Biochemist: Which surface does this nanobody cover on its target, a Rap1a immunity protein domain-containing protein from Alphaproteobacteria?

Target: MRKWERGAVFAAFIAILNLTADSTPASADWLRGHRVMAQCELDASRADWTFCDGYVTGVAESLKLGGAICPPGEMDPKNLAKITLEYMRAHEEILHQVSFALAGRALKQAYPCEPKQH

Starting nanobody: EVQLVESGGGLVQPGGSLRLSCAASGSISSFNLMAWYRQAPGKGRELVAGIFSDGITFYADSVKGRFTISRDNAKNTLYLQMNSLRPEDTAVYYCAFRRRRGSSQSTITYWGQGTLVTVSS

Modelled complex:
Amino acid sequence: MRKWERGAVFAAFIAILNLTADSTPASADWLRGHRVMAQCELDASRADWTFCDGYVTGVAESLKLGGAICPPGEMDPKNLAKITLEYMRAHEEILHQVSFALAGRALKQAYPCEPKQH
Amino acid sequence: EVQLVESGGGLVQPGGSLRLSCAASGSISSFNLMAWYRQAPGKGRELVAGIFSDGITFYADSVKGRFTISRDNAKNTLYLQMNSLRPEDTAVYYCAFRRRRGSSQSTITYWGQGTLVTVSS
């Protein structure tokens, strides 16, 4: 009972460590703006925003929690997705960047926190 | 202003192949996204495939592995190679070219007039 149970637990821990050790963020396989934009374009053409709404809402909630954006009320996921897609369409030169950063730039432009001339 | 003319549509049996062309009246190197859309009778227009200015391509799941988008900047032409065609691929196919409107943050999309693809036994 003791030896084979310890072996199974050890093997599971090694597998978990190997999975984490394989993570190399320096490659081109990070989620880039091209991939998010492509999927958002596909969603838009079908009037089925499921991926784009989910992705951009997640970015927006993370930024709101961190105080980086200041939306005036409840955020509508479809509107967030459209804001982000329009930003990406106008900024092809930065689509190679990490998609979180791109979506973040779009959302910060739309919902700035500092007071603007009212 | 840029004009786009699609060609290469026609009638083909299931399993067959067609190659669509979209000839532009000017340089295509200025466009951020060049894409193929299709519209089946009684349905909305849907995006099929796209190619970004840097050559990165993407496809709708329904055509992935069967269709290949490509371009020839010297001929100012966008292509769609369609293999293993199915009856559900029957549609009018449109090319669409999008670019930034000058220095503004808005964009403009140019559309072709369409070419009919019919897949029928």

Structural biologist: Two largely helical stretches, roughly His34 to Arg46 and Glu86 to Leu95, plus Gln109. Numbering is sequential along each chain, not by antibody convention. Structures and outcomes alike are computed predictions, with nothing measured in a lab.

Biochemist: Take binder arginine 98 to glutamate. This CDR3 arginine salt-bridges target Glu41 and lies against Arg89 despite their like charges. Does that hurt or help?

Structural biologist: It hurts predicted binding badly. No reliable pose emerges, perhaps because Glu41 repels the new negative charge.

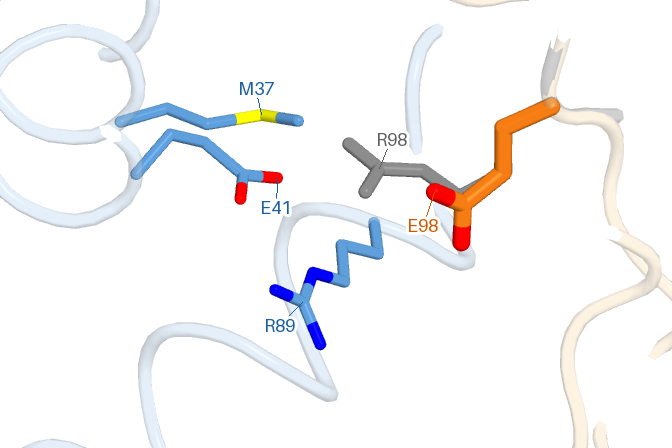
Arginine 98 (gray) to glutamate (orange), overlaid on the earlier pose, with target Met37, Glu41 and Arg89 in blue. Only one of the repeated predictions is pictured each time, with dashes for its possible hydrogen bonds; the text goes by what most predictions agree on, which may be fewer bonds.

Biochemist: What are phenylalanine 52 to tryptophan and arginine 98 to leucine likely to do? The CDR2 phenylalanine nestles among target His34, Met37, Ala38 and Leu95.

Structural biologist: Likely diminish binding sharply; the prediction cannot place this candidate confidently. Crowding or the missing salt bridge could be responsible.

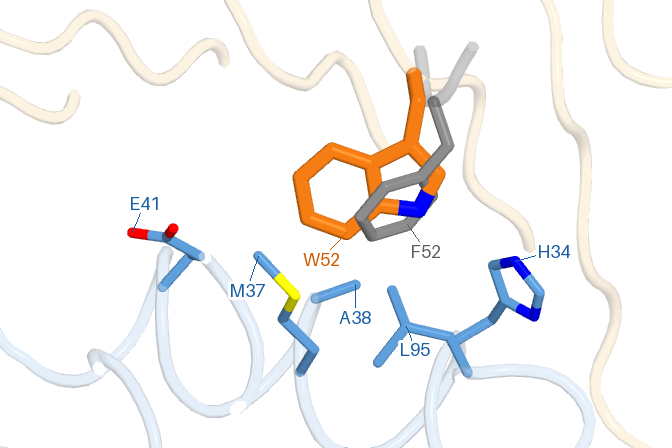
Phenylalanine 52 to tryptophan, with target His34, Met37, Ala38 and Leu95.

Biochemist: Binder Asn32 in CDR1 touches target Glu92, and Gln105 in CDR3 hydrogen-bonds target Gln109. Is binding preserved, improved or reduced with both mutated to tyrosine?

Structural biologist: Reduced, as modelled. Tyr32 adds target Met37 and Arg89, while Tyr105 rests on Ala90 and His91 without the Gln109 bond. The extra packing apparently doesn't compensate.

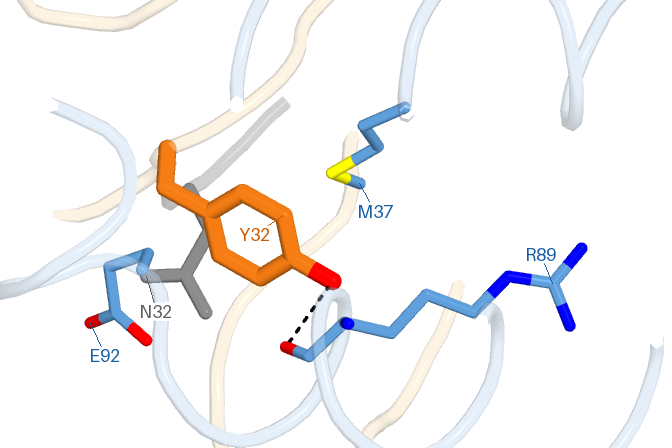
Asparagine 32 to tyrosine, with target Met37, Arg89 and Glu92.

Biochemist: Would phenylalanine 52 to valine with glutamine 105 to asparagine, shortening both contacting side chains, help or hurt?

Structural biologist: Hurt considerably, by prediction. Val52 keeps only target Met37 and Asn105 merely grazes the surface. Both may be too short, despite added packing elsewhere.

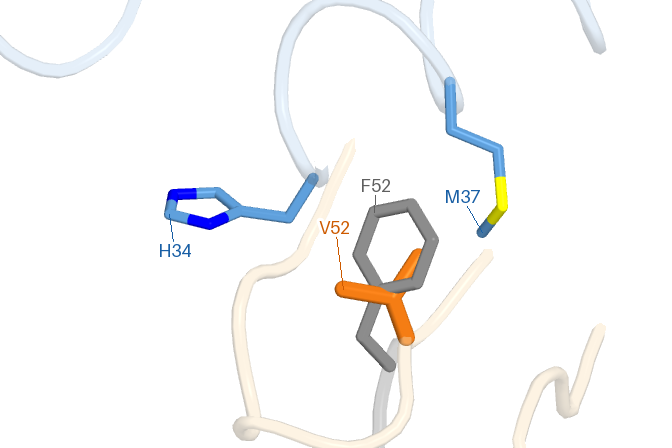
Phenylalanine 52 to valine, overlaid on the new pose, with target His34 and Met37.

Biochemist: Would phenylalanine 58 to histidine with arginine 98 to threonine make the binder better? That CDR2 ring covers target Ala38 and Leu42.

Structural biologist: Probably not; the prediction looks worse. The pose shifts: His58 meets target His34 and Arg35, Thr98 touches Glu41 without a salt bridge, and binder Leu47 loses its backbone bond to Ser45. Either original residue might help hold the orientation.

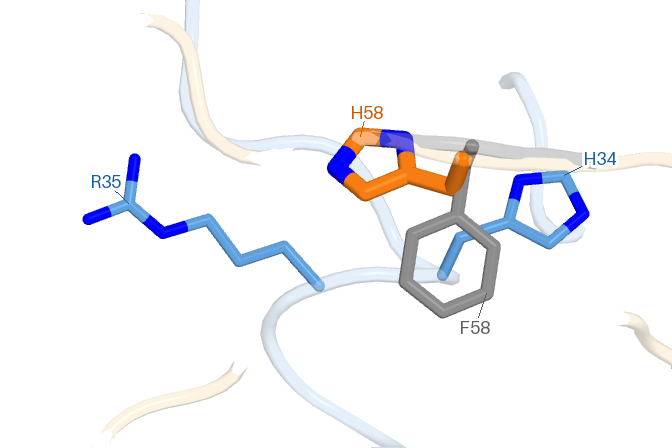
Phenylalanine 58 to histidine, overlaid on the new pose, with target His34 and Arg35.

Biochemist: What do asparagine 32 to phenylalanine and glutamine 105 to tyrosine, beside target Glu92 and Gln109 respectively, do to affinity?

Structural biologist: They lower predicted affinity. Phe32 keeps target Glu92 and Tyr105 leans on His91, possibly a poor exchange of polar groups for rings.

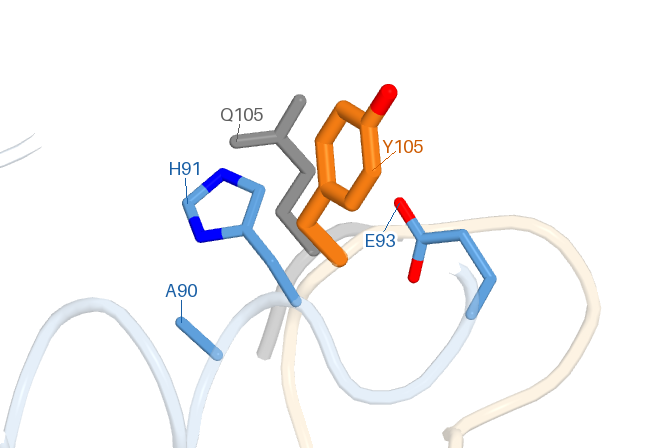
Glutamine 105 to tyrosine, overlaid on the new pose, with target Ala90, His91 and Glu93.

Biochemist: Say whether serine 104 to arginine hurts or helps. This CDR3 serine has no consistent target contact.

Structural biologist: Neither, by prediction. Arginine only brushes target Ala90, probably too peripheral to matter. The starting design remains the running best.

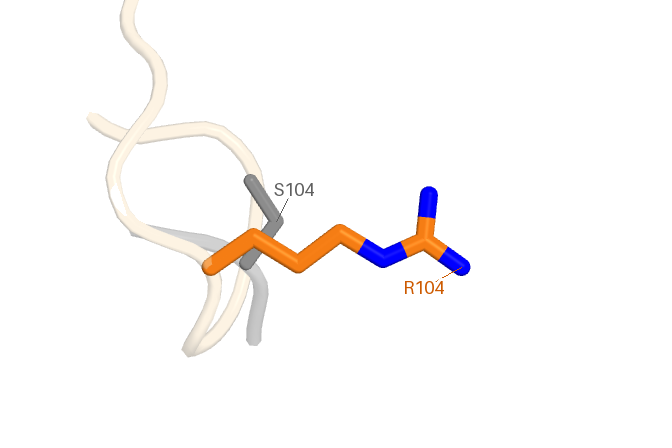
Serine 104 to arginine, with no target residue near enough to draw.

Biochemist: What are serine 53 to glycine and tyrosine 59 to methionine likely to do? In CDR2, the serine hydrogen-bonds target Glu92 and the tyrosine skims Leu42.

Structural biologist: Likely nothing; predicted binding holds. Met59 still skims Leu42, and Gly53 loses the hydrogen bond, which seems dispensable.

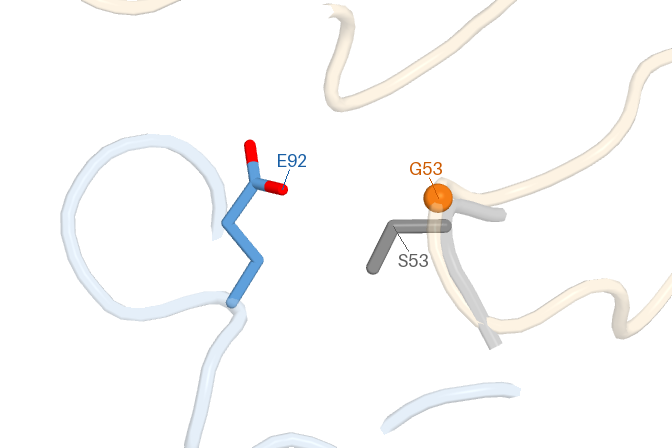
Serine 53 to glycine, with target Glu92.

Biochemist: Is binding preserved, improved or reduced following phenylalanine 31 to arginine? This CDR1 ring makes no lasting target contact.

Structural biologist: Improved, as computed, so this candidate becomes the running best. Arg31 hardly reaches target Glu92, but binder Leu33 gains Glu41 packing and a backbone bond to Glu92, while binder Asp54 settles against His34. Positive charge may draw the loop toward this acidic patch.

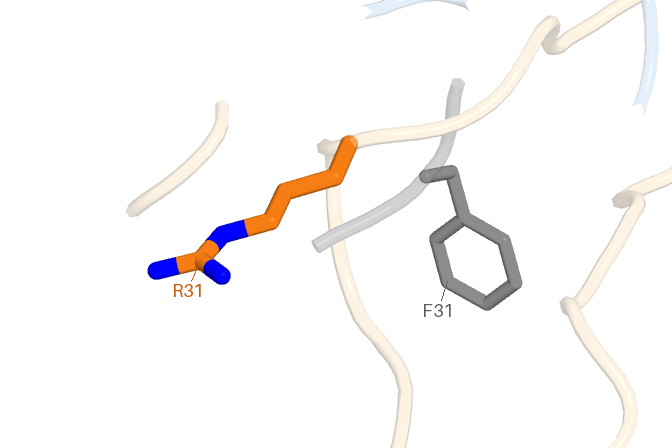
Phenylalanine 31 to arginine, with no target residue near enough to draw.

Biochemist: Would phenylalanine 52 to threonine with threonine 107 to alanine help or hurt? The ring occupies its usual patch, and CDR3's threonine rests on target Arg89 and Ala90.

Structural biologist: Hurt severely, with no dependable pose predicted. Both smaller side chains presumably sacrifice packing.

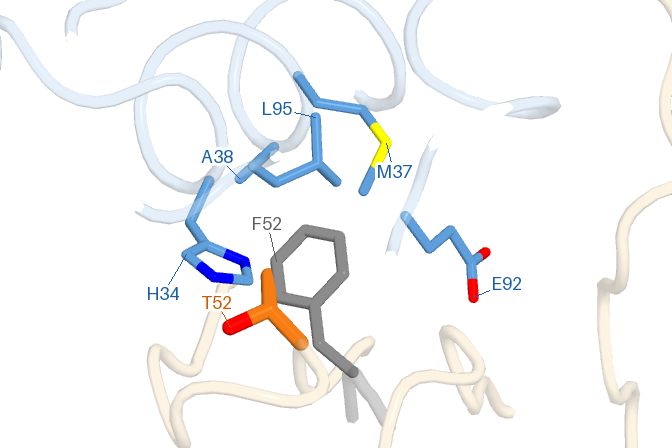
Phenylalanine 52 to threonine, with target His34, Met37, Ala38 and Leu95.

Biochemist: Would arginine 100 to glutamine make the binder better? This CDR3 arginine salt-bridges target Glu93 and hydrogen-bonds Ala90's backbone.

Structural biologist: Probably not; predicted binding looks unchanged. Glutamine keeps only packing against Ala90. The lost bonds may be worth little if water competes for them.

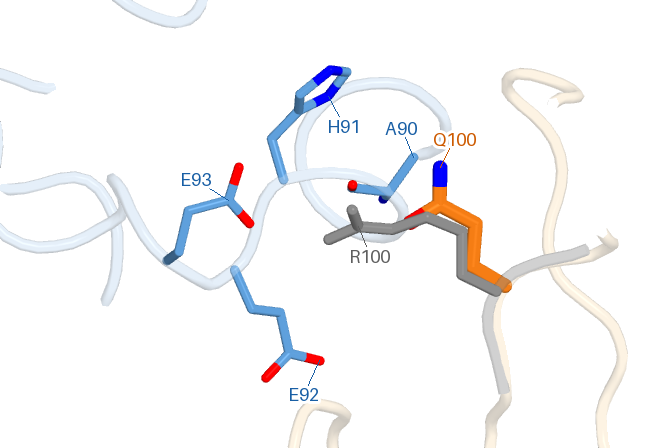
Arginine 100 to glutamine, with target Ala90, His91, Glu92 and Glu93.

Biochemist: What does leucine 33 to lysine, against target Glu41 and Glu92, do to affinity?

Structural biologist: Lowers it, the prediction says, although lysine salt-bridges Glu41 and reaches Met37. Binder Asp54 loses its His34 packing. Burying a charge, or competing with binder Arg98 for Glu41, may outweigh the gain.

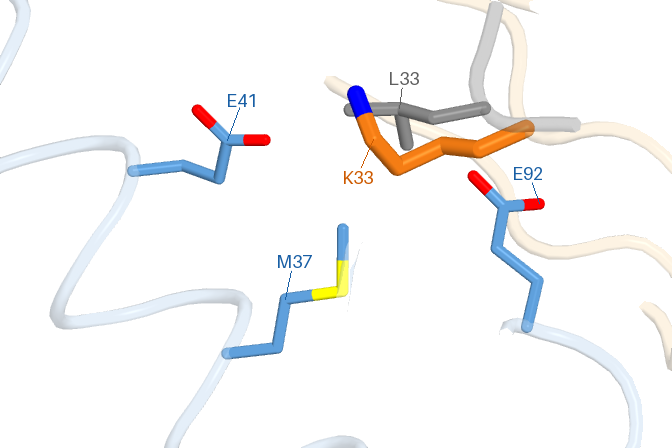
Leucine 33 to lysine, with target Met37, Glu41 and Glu92.

Biochemist: Say whether asparagine 32 to leucine with aspartate 54 to lysine hurts or helps. The asparagine now grazes target Arg89 and Glu92; the aspartate hydrogen-bonds His34.

Structural biologist: Neither, as modelled. Leu32 rests on target Glu92, and Lys54 leaves His34 to bond with Glu93's backbone, perhaps an even trade.

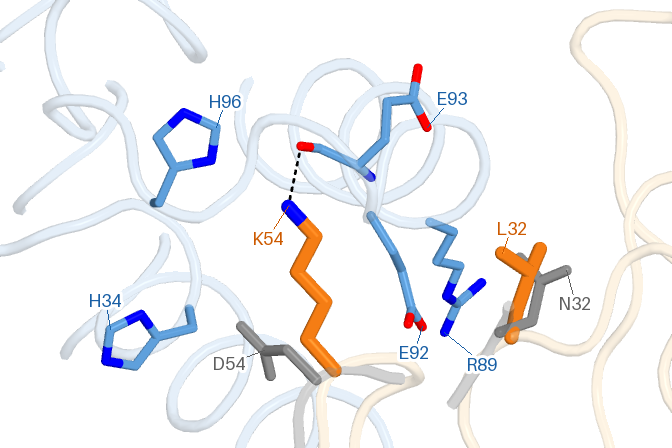
Aspartate 54 to lysine and asparagine 32 to leucine, with target His34, Arg89, Glu92 and Glu93.

Biochemist: What's arginine 98 to tryptophan likely to do, at the salt bridge to target Glu41?

Structural biologist: Likely diminish predicted binding greatly. Tryptophan touches target Glu41 and Arg89, but binder Leu33 and Asp54 lose packing. Bulk apparently cannot replace the charge.

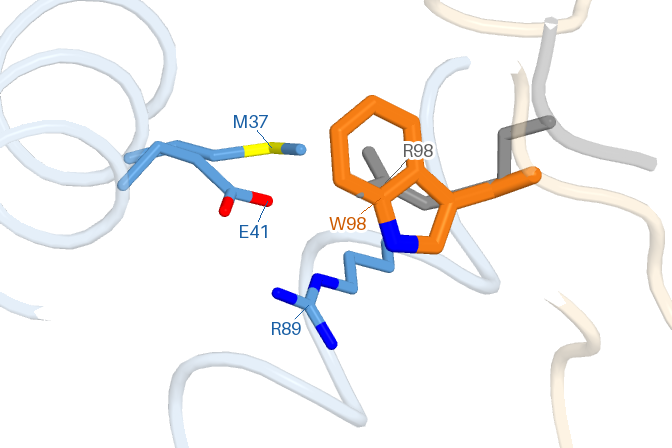
Arginine 98 to tryptophan, with target Met37, Glu41 and Arg89.

Biochemist: Is binding preserved, improved or reduced following leucine 33 to methionine and serine 53 to arginine? The leucine contacts target Glu41 and Glu92; the serine now scarcely reaches Glu92.

Structural biologist: Improved, by prediction, so both join Arg31 in the running best. Met33 keeps leucine's contacts, while Arg53 lies against target Glu92 and adds a backbone hydrogen bond. Charge complementarity may help, but neither mutation is tested alone.

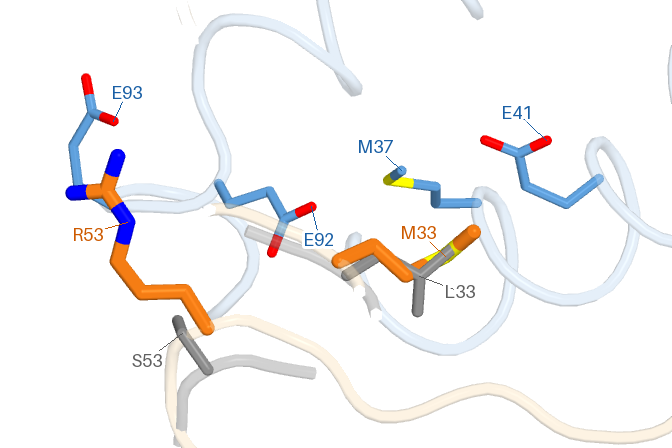
Leucine 33 to methionine and serine 53 to arginine, with target Met37, Glu41, Glu92 and Glu93.

Biochemist: Would phenylalanine 52 to valine alone help or hurt? The ring still meets target His34, Met37, Ala38 and Leu95.

Structural biologist: Hurt greatly, as computed. Valine makes only glancing contacts, suggesting this largely hydrophobic patch needs the ring's reach.

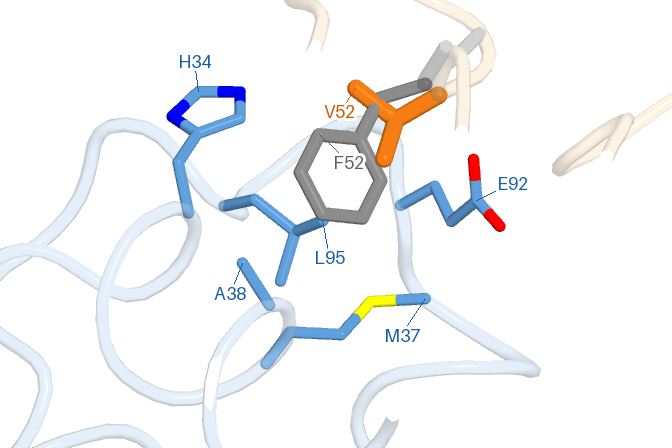
Phenylalanine 52 to valine, with target His34, Met37, Ala38 and Leu95.

Biochemist: Would aspartate 54 to glutamate with threonine 107 to isoleucine make the binder better? The aspartate both bonds and presses against target His34; the threonine touches Arg89 and Ala90.

Structural biologist: Probably not; predicted binding looks worse. Glu54 keeps the bond but loses the packing, and Ile107 keeps both partners. Such similar contacts don't clearly explain the drop.

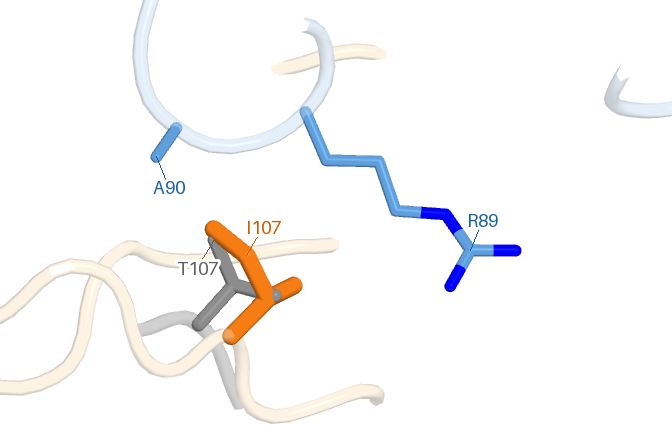
Threonine 107 to isoleucine, with target Arg89 and Ala90.

Biochemist: What does glutamine 105 to tryptophan do to affinity? The glutamine now hydrogen-bonds target His91.

Structural biologist: Nothing meaningful; predicted affinity holds steady. Tryptophan just brushes target Ala90, so that bond seems expendable.

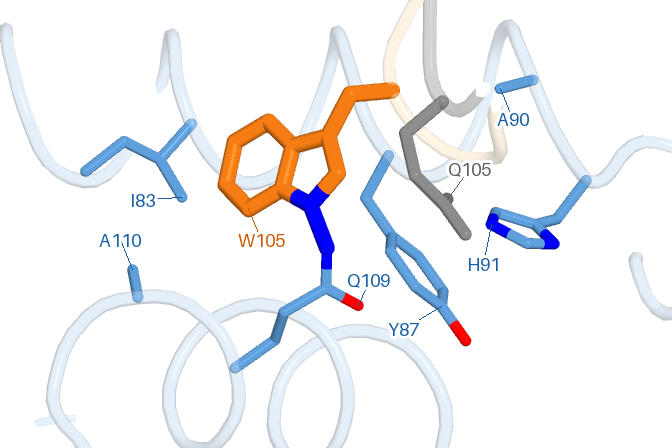
Glutamine 105 to tryptophan, with target Tyr87, Ala90, His91 and Gln109.

Biochemist: Which candidate is best overall?

Structural biologist: The one carrying phenylalanine 31 to arginine, leucine 33 to methionine and serine 53 to arginine. Its predicted binding is far better than the start's, with a confidently modelled interface.

Final nanobody: EVQLVESGGGLVQPGGSLRLSCAASGSISSRNMMAWYRQAPGKGRELVAGIFRDGITFYADSVKGRFTISRDNAKNTLYLQMNSLRPEDTAVYYCAFRRRRGSSQSTITYWGQGTLVTVSS

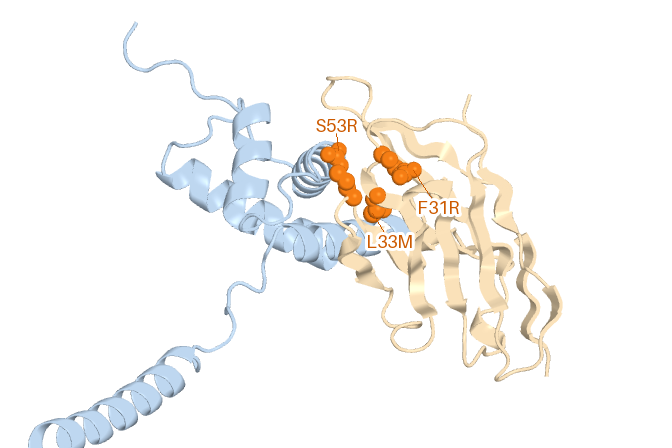
The final complex, with the target pale blue, the binder pale orange and the mutated side chains as orange spheres.

Biochemist: So what does this target want from a binder?

Structural biologist: The predictions favor two anchors: Phe52 against target His34, Met37, Ala38 and Leu95, and Arg98 paired with target Glu41. Every candidate replacing either fares worse. Around them, they favor keeping the binder's hydrophobic Leu47 and Phe58 over target Leu42, with arginine at 31 and the Met33 and Arg53 pair near target Glu92. Binder positions 100 and 104 look tolerant. They disfavor shrinking residue 52, removing the positive charge at 98, placing lysine at 33, or putting aromatic rings at both 32 and 105.